Researcher: The target is 3-isopropylmalate dehydratase from Priestia.

Target sequence: MSGAISIISIIPYTYVERKIKRTQKVTIQHSKDMCLYTDNIQTENDCFHINSIFDISYKCVSKESGFLYLHTNQGMFAYTIHTDPAAFIAAYKDIKKKG

Starting nanobody sequence: QVQLQESGGGLVQAGGSLRLSCTASGRTSSLISFGWFRQAPGKEREFVATVIGDGDVTDYADSVKGRFTISRDNAKNTVYLQMNSLKPEDTAVYYCAAAEEPVGFRPGDYDYWGQGTQVTVSS

Modelled complex:
């Protein structure tokens, strides 16, 4: 069965681009979307089949930011987020209950 | 602008323990993640462990889970790797790495690297 066409839940995260200009490291931050579908989570650089994700966890750093962790069969992926992930994590858990 | 120096490597018999230290100096307040990687002769550098933030979020390669523990002493700008139940397969040069972002197992995501310390485990 192919993945769902529509986004079930979405959360923005900070994507960091590093460039070398005149032998100096330059860091550029972008906001990108992490999109939850029925059978996968899609980010800018990665697509995670839902079965490869064992858990999603979150650690607050401040009132307005924190780190979201995808625990996968490849290892842990970490993302900086600036919004409350509760709805996103709840949606993920609902999918895992059905799968 | 950040320097990392590993210490604590050496020769140990199988089943033994070692504790590696990595001390960060320079502009250390921006560091979010620390990692340990290792490289055996003729092999690519592989992930060992990472610690993110204040020290309560960690991850480990499957080959070391239950035997190795990464920890961070923020007051000393030092990261440790406690290695227990060592096996000959753990023989490698161990590298400390650090990043200004939350990062995990991919070496390409780390900004700073130490010079490495040799760990040799005899059978």
């Amino acid at each position: 069965m192919s993945g769902a066409i529509s986004i079930i839940s979405i959360i923005p995260y900070t994507y960091v681009e590093r460039k070398i200009k005149r032998t100096q490291k330059v860091t550029i931050q972008h906001s990108k979307d992490m999109c939850l579908y029925t059978d996968n989570i899609q980010t800018e650089n990665d697509c995670f089949h839902i079965n490869s994700i064992f858990d999603i966890s979150y650690k607050c750093v401040s009132k307005e930011s924190g780190f979201l962790y995808l625990h996968t069969n490849q290892g842990m992926f970490a993302y900086t987020i600036h919004t409350d992930p509760a709805a996103f994590i709840a949606a993920y858990k609902d999918i895992k209950k059905k799968g | 602008q950040v320097q990392l120096q590993e210490s604590g490597g050496g020769l140990v018999q199988a089943g033994g323990s070692l504790r590696l230290s990595c001390t960060a100096s320079g502009r250390t307040s921006s560091l979010i993640s620390f990692g340990w990687f290792r490289q055996a002769p003729g092999k690519e550098r592989e992930f060992v462990a990472t610690v993110i933030g204040d020290g309560d979020v960690t991850d480990y390669a499957d080959s070391v889970k239950g035997r190795f523990t990464i920890s961070r002493d923020n007051a000393k700008n030092t990261v440790y790797l406690q290695m227990n139940s060592l096996k000959p397969e753990d023989t490698a040069v161990y590298y400390c790495a650090a990043a200004e972002e939350p990062v995990g197992f991919r070496p390409g995501d780390y900004d700073y690297w130490g010079q490495g310390t040799q760990v040799t485990v005899s059978s």

Modeller: All structures and binding outcomes here are computed predictions, not experimental measurements.

Researcher: Numbering each chain sequentially, what does tryptophan in place of Phe105 do in the binder's CDR3 loop?

Modeller: The candidate ranks far worse. Phe105 rests against the target's Gln74, Gly75, Met76 and Phe77. Tryptophan yields no reliable pose, perhaps because its larger ring cannot fit there.

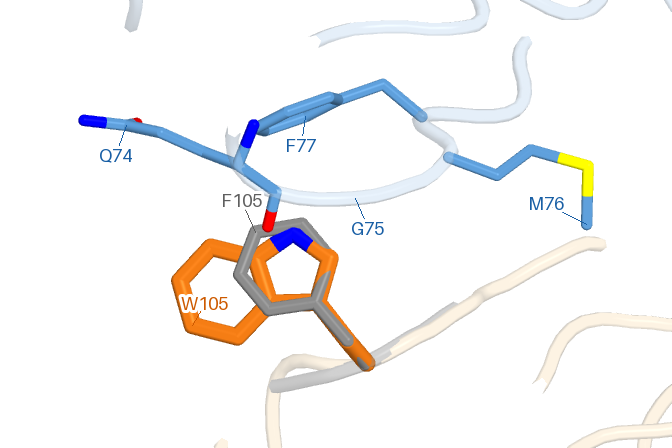
Tryptophan (orange) in place of Phe105 (gray), with target residues Gln74 to Phe77 (blue). Throughout, dashed lines are the polar contacts of just the one model drawn; the text follows the consensus of the predictions, so the two can differ.

Researcher: And leucine in place of Phe105, with alanine in place of Tyr112?

Modeller: Computed binding goes down sharply, with no dependable pose. Leucine lacks phenylalanine's flat packing face. Tyr112, also in CDR3, has no steady target contact but might support the loop, so either change could be responsible.

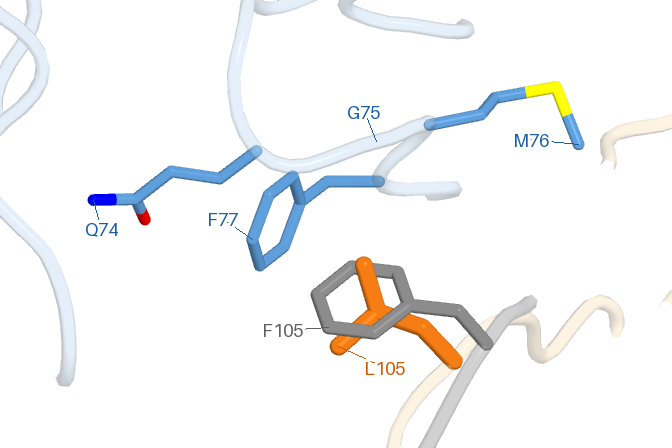
Leucine in place of Phe105, beside target Gln74 to Phe77.

Researcher: What about asparagine in place of Phe105?

Modeller: The predicted effect is strongly negative, and the binder's placement becomes uncertain. A small polar amide probably cannot replace the ring's packing against target Met76 and Phe77.

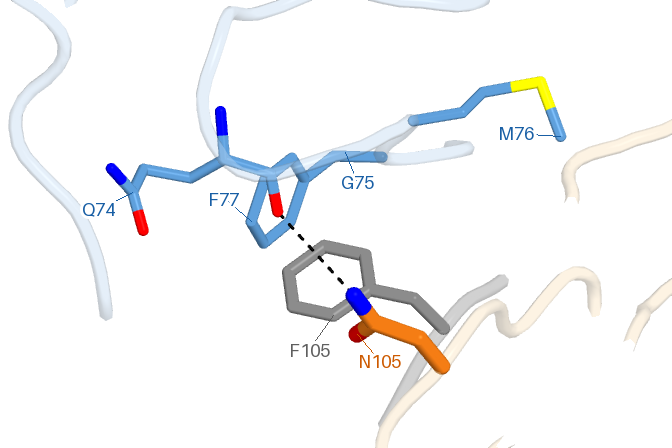
Asparagine in place of Phe105, beside target Gln74 to Phe77.

Researcher: In CDR1, how does tyrosine in place of Ile32 fare?

Modeller: It ranks much worse. Ile32 packs against target Phe67, whereas tyrosine gives no trustworthy pose. Its longer side chain may crowd that contact.

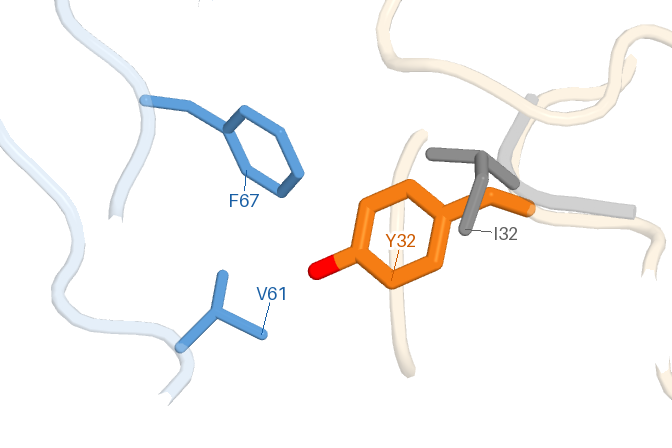
Tyrosine in place of Ile32, near target Val61 and Phe67.

Researcher: And proline in place of Asp54, in CDR2?

Modeller: Computed binding goes up, making this the working design. Aspartate has no steady partner, while proline's nonpolar ring meets target Val61 and Phe67. Binder Val57 also gains contact with target Lys59. The added packing seems to outweigh the lost salt bridges from binder Asp56 and Asp111 to target Lys59 and Arg18, respectively.

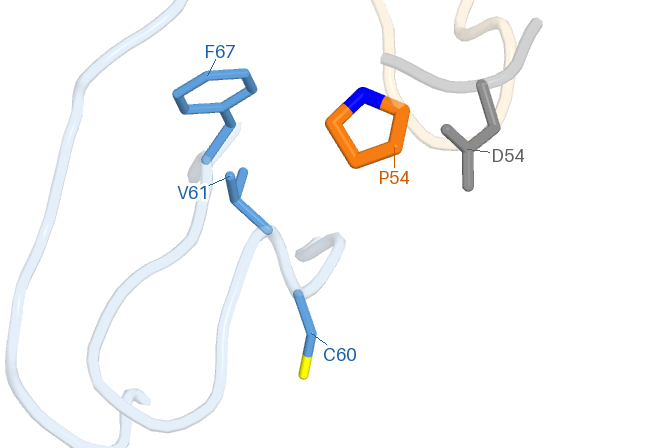
Proline in place of Asp54, near target Cys60, Val61 and Phe67.

Researcher: What about leucine in place of Val57, with glycine in place of Asp111?

Modeller: That ranks far below the working design, without a convincing pose. Val57 fits against target Lys59, Tyr69 and Met76, while Asp111 only grazes target Arg18. Leucine could crowd the site, or glycine could loosen CDR3.

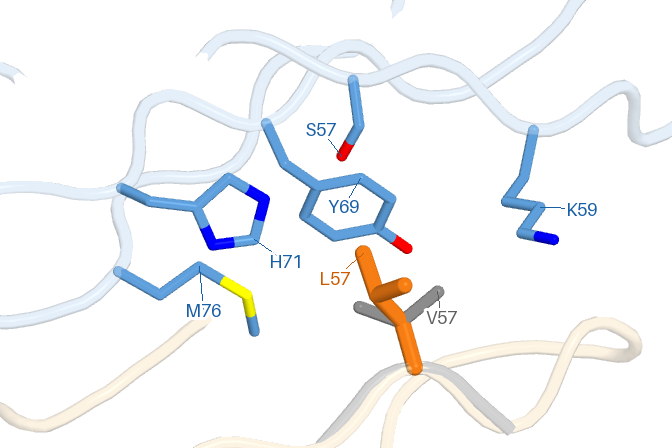
Leucine in place of Val57, overlaid on the earlier pose near target Lys59, Tyr69 and Met76.

Researcher: How about methionine in place of Pro102, in CDR3?

Modeller: Computed binding goes down steeply. Proline sits against target Phe67 and Ala78. In a different pose, methionine touches target Val61, Ser65, Gly66, Phe67 and Thr80, with a backbone hydrogen bond to Thr80. Proline's hold on the loop's shape may matter more than these wider contacts.

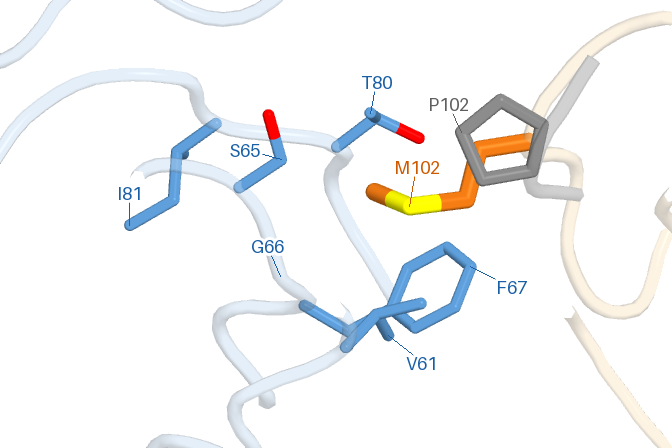
Methionine in place of Pro102, with the binders superimposed near target Val61, Phe67 and Thr80.

Researcher: And tyrosine in place of Phe105?

Modeller: The predicted effect is large and negative, and no reliable pose emerges. Tyrosine adds only a hydroxyl, suggesting that the target's Gln74 to Phe77 stretch offers that group too little room or no partner.

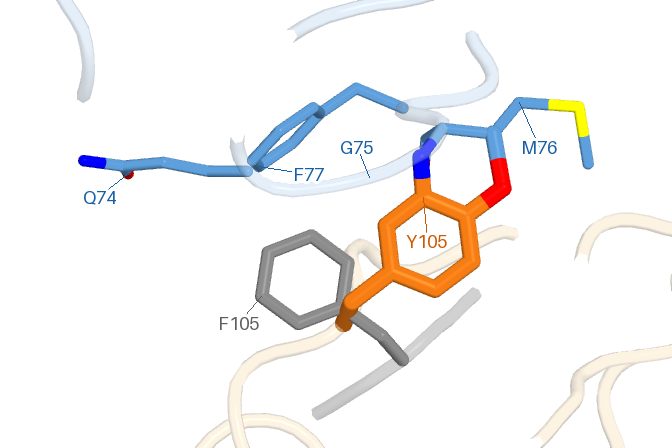
Tyrosine in place of Phe105, beside target Gln74 to Phe77.

Researcher: What if isoleucine in place of Val57 accompanies tyrosine in place of Phe105?

Modeller: This candidate ranks far worse and cannot be placed with confidence. Both original residues touch target Met76. The tyrosine suffices for a large drop alone, so isoleucine's effect is unclear.

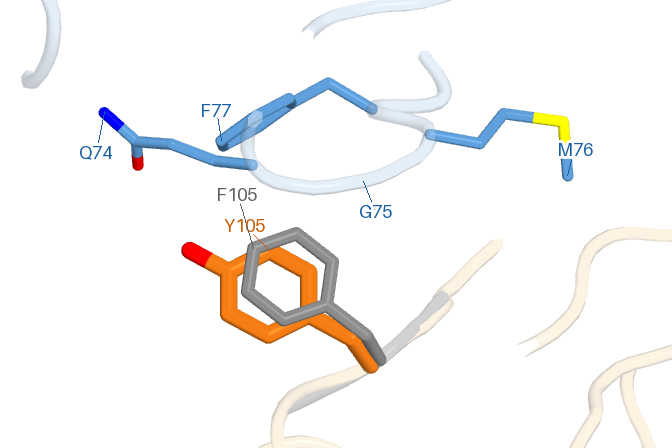
Tyrosine in place of Phe105, overlaid on the earlier pose beside target Gln74 to Phe77.

Researcher: And serine in place of Phe105?

Modeller: Computed binding goes down. Serine's backbone and side chain hydrogen-bond to the backbone of target Met76, and binder Arg106 and Asp111 gain salt bridges to target Asp46 and Arg18. These apparently cannot make up for losing the ring's packing and binder Val57's contact with target Lys59.

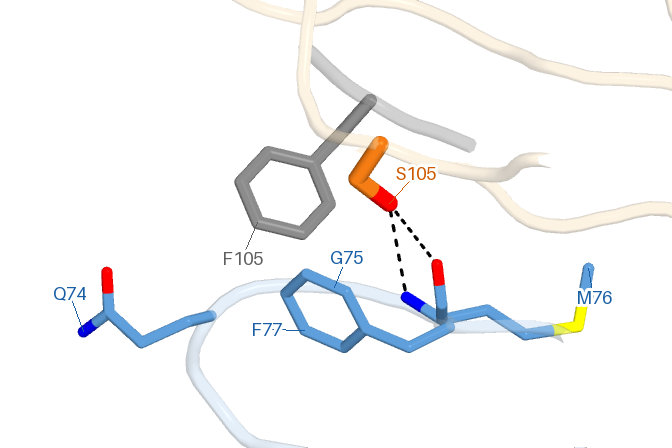
Serine in place of Phe105, beside target Gln74 to Phe77.

Researcher: What about aspartate in place of Gly53, with glutamate in place of Asp109?

Modeller: The predicted effect is positive, and both changes join the working design. Position 53 in CDR2 just brushes target Phe67 before and after, while Glu109 in CDR3 newly grazes target Arg18. Binder Arg106 and Asp111 regain their salt bridges to target Asp46 and Arg18. The benefit may therefore be indirect, and neither change can be credited alone.

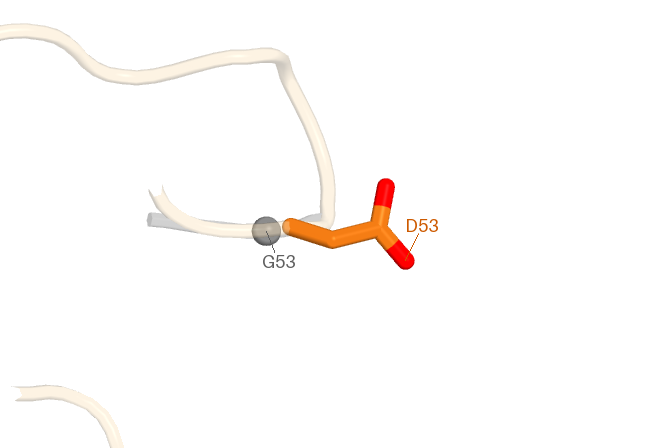
Aspartate in place of Gly53, with no target residue close enough to draw.

Researcher: And leucine in place of both Asp59 and Tyr112?

Modeller: The pair ranks much worse, leaving the pose unresolved. Asp59 in CDR2 lies against target Met76 and hydrogen-bonds to its backbone, which leucine's side chain cannot do. That may explain the drop, though losing Tyr112 could contribute despite its lack of steady contact.

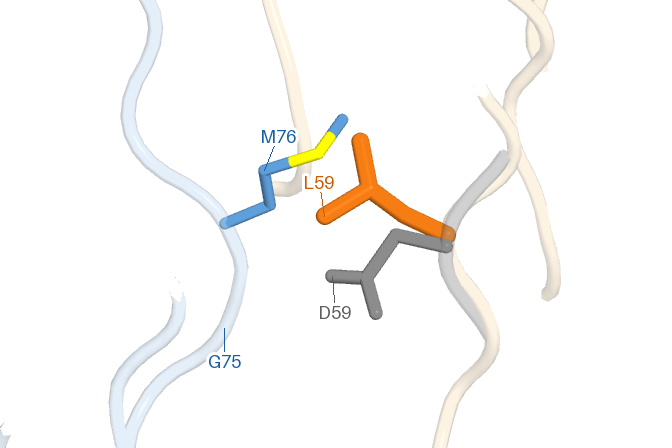
Leucine in place of Asp59, overlaid on the earlier pose near target Gly75 and Met76.

Researcher: In CDR3, what about arginine in place of Glu101, with glycine in place of Asp111?

Modeller: Computed binding goes down a long way, with no credible pose. Glu101 touches target Val16, and Asp111 forms salt bridges with target Arg18 and Lys25. Removing acids and adding a positive charge probably suits this basic patch poorly.

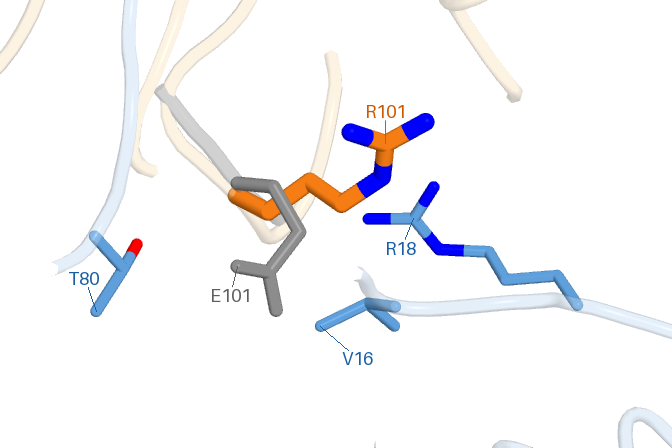
Arginine in place of Glu101, overlaid on the earlier pose near target Val16, Arg18 and Thr80.

Researcher: And aspartate in place of Glu100?

Modeller: It ranks about the same, so the working design keeps Glu100. Neither residue contacts the target steadily, and the charge is preserved.

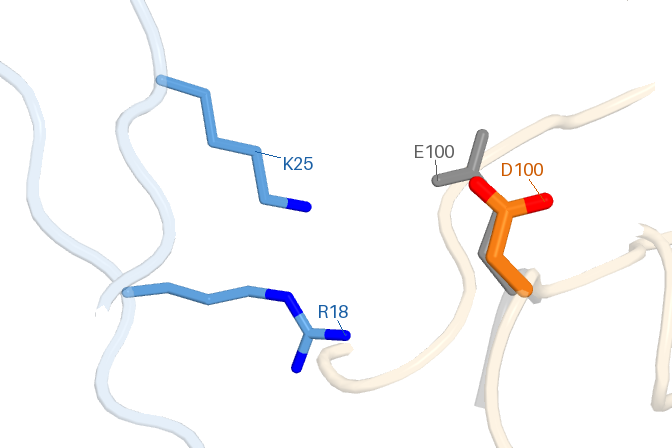
Aspartate in place of Glu100, near target Arg18 and Lys25.

Researcher: How does tyrosine in place of Asp59 fare?

Modeller: The predicted effect is strongly negative. Tyrosine lies against target Gly75 and Met76, but hydrogen-bonds to the target backbone at Gln74 instead of Met76. The original bond, or aspartate's size and charge, seems hard to replace.

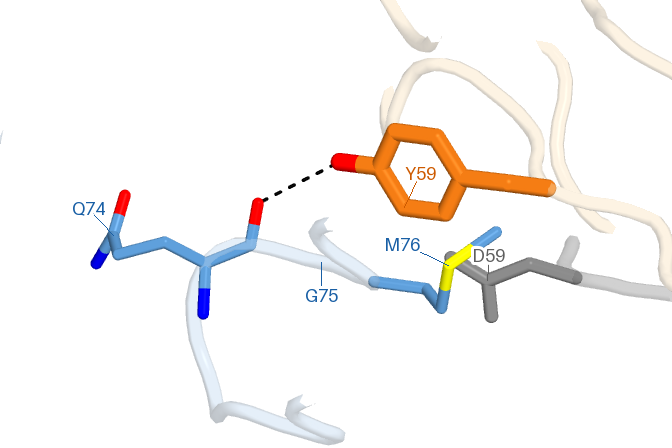
Tyrosine in place of Asp59, near target Gln74, Gly75 and Met76.

Researcher: What about leucine in place of Pro54, with tryptophan in place of Phe105?

Modeller: It ranks far worse and lacks a dependable pose. The changes remove proline from target Val61 and Phe67 and enlarge the ring beside target Gln74 to Phe77. Tryptophan is already damaging alone, so this says little about leucine.

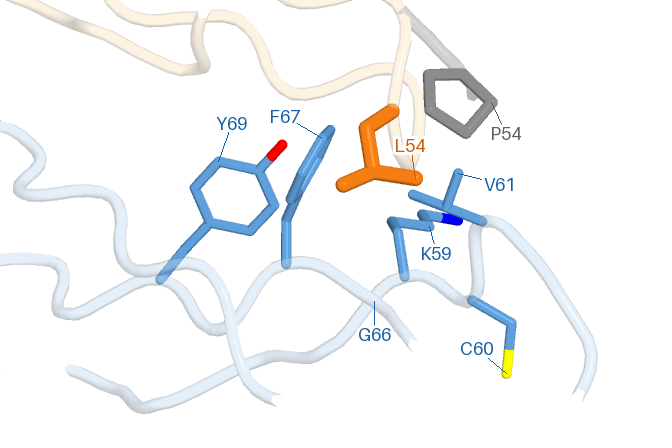
Leucine in place of Pro54, overlaid on the earlier pose near target Val61, Phe67 and Tyr69.

Researcher: And phenylalanine in place of Ile52, with alanine in place of Pro102?

Modeller: Computed binding goes down sharply, and the pose shifts. Position 52 in CDR2 keeps target Phe67 but loses Tyr69 and Met76. Position 102 trades packing against target Phe67 and Ala78 for a backbone hydrogen bond to Thr80. Binder Asp111 gains a backbone hydrogen bond to target Lys25, but binder Ile32 and Pro54 lose their packing. Either the added bulk or a looser loop could be the cause.

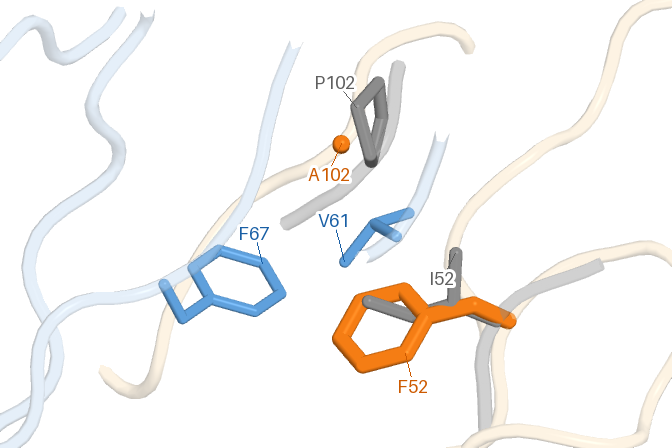
Phenylalanine in place of Ile52 and alanine in place of Pro102, with the binders superimposed near target Val61 and Phe67.

Researcher: Which design ranks best overall?

Modeller: The one with aspartate in place of Gly53, proline in place of Asp54 and glutamate in place of Asp109. It ranks far better than the start, with moderate confidence in its predicted interface.

Final sequence: QVQLQESGGGLVQAGGSLRLSCTASGRTSSLISFGWFRQAPGKEREFVATVIDPGDVTDYADSVKGRFTISRDNAKNTVYLQMNSLKPEDTAVYYCAAAEEPVGFRPGEYDYWGQGTQVTVSS

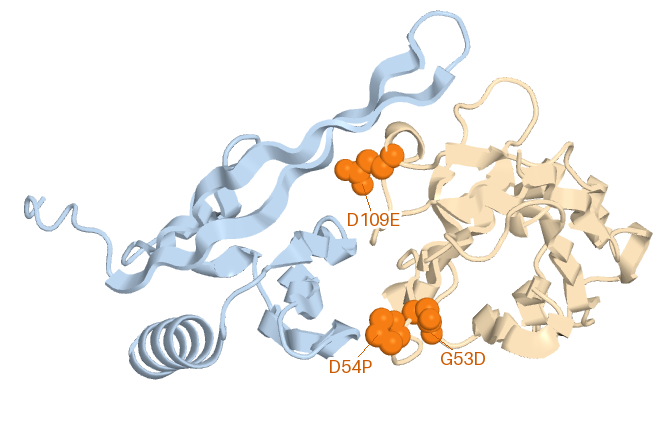
The final complex, with the target pale blue, the binder pale orange and the changed side chains as orange spheres.

Researcher: What does this target want from a binder?

Modeller: The predictions favor compact nonpolar side chains over the target's Val61, Phe67, Tyr69, Met76 and Ala78, supplied by binder Ile32, Ile52, Pro54, Val57 and Pro102. Against target Gln74 to Phe77, they prefer phenylalanine at binder position 105 to every alternative tried, with binder Asp59 hydrogen-bonding to the target's Met76 backbone.

Around that core, they favor complementary charges: binder Arg106 opposite target Asp46, and an acidic CDR3, including Asp111, facing target Arg18 and Lys25. They argue against adding aromatic bulk to the core, replacing Pro102, trading ring packing for hydrogen bonds, or making CDR3 more positive beside that basic patch.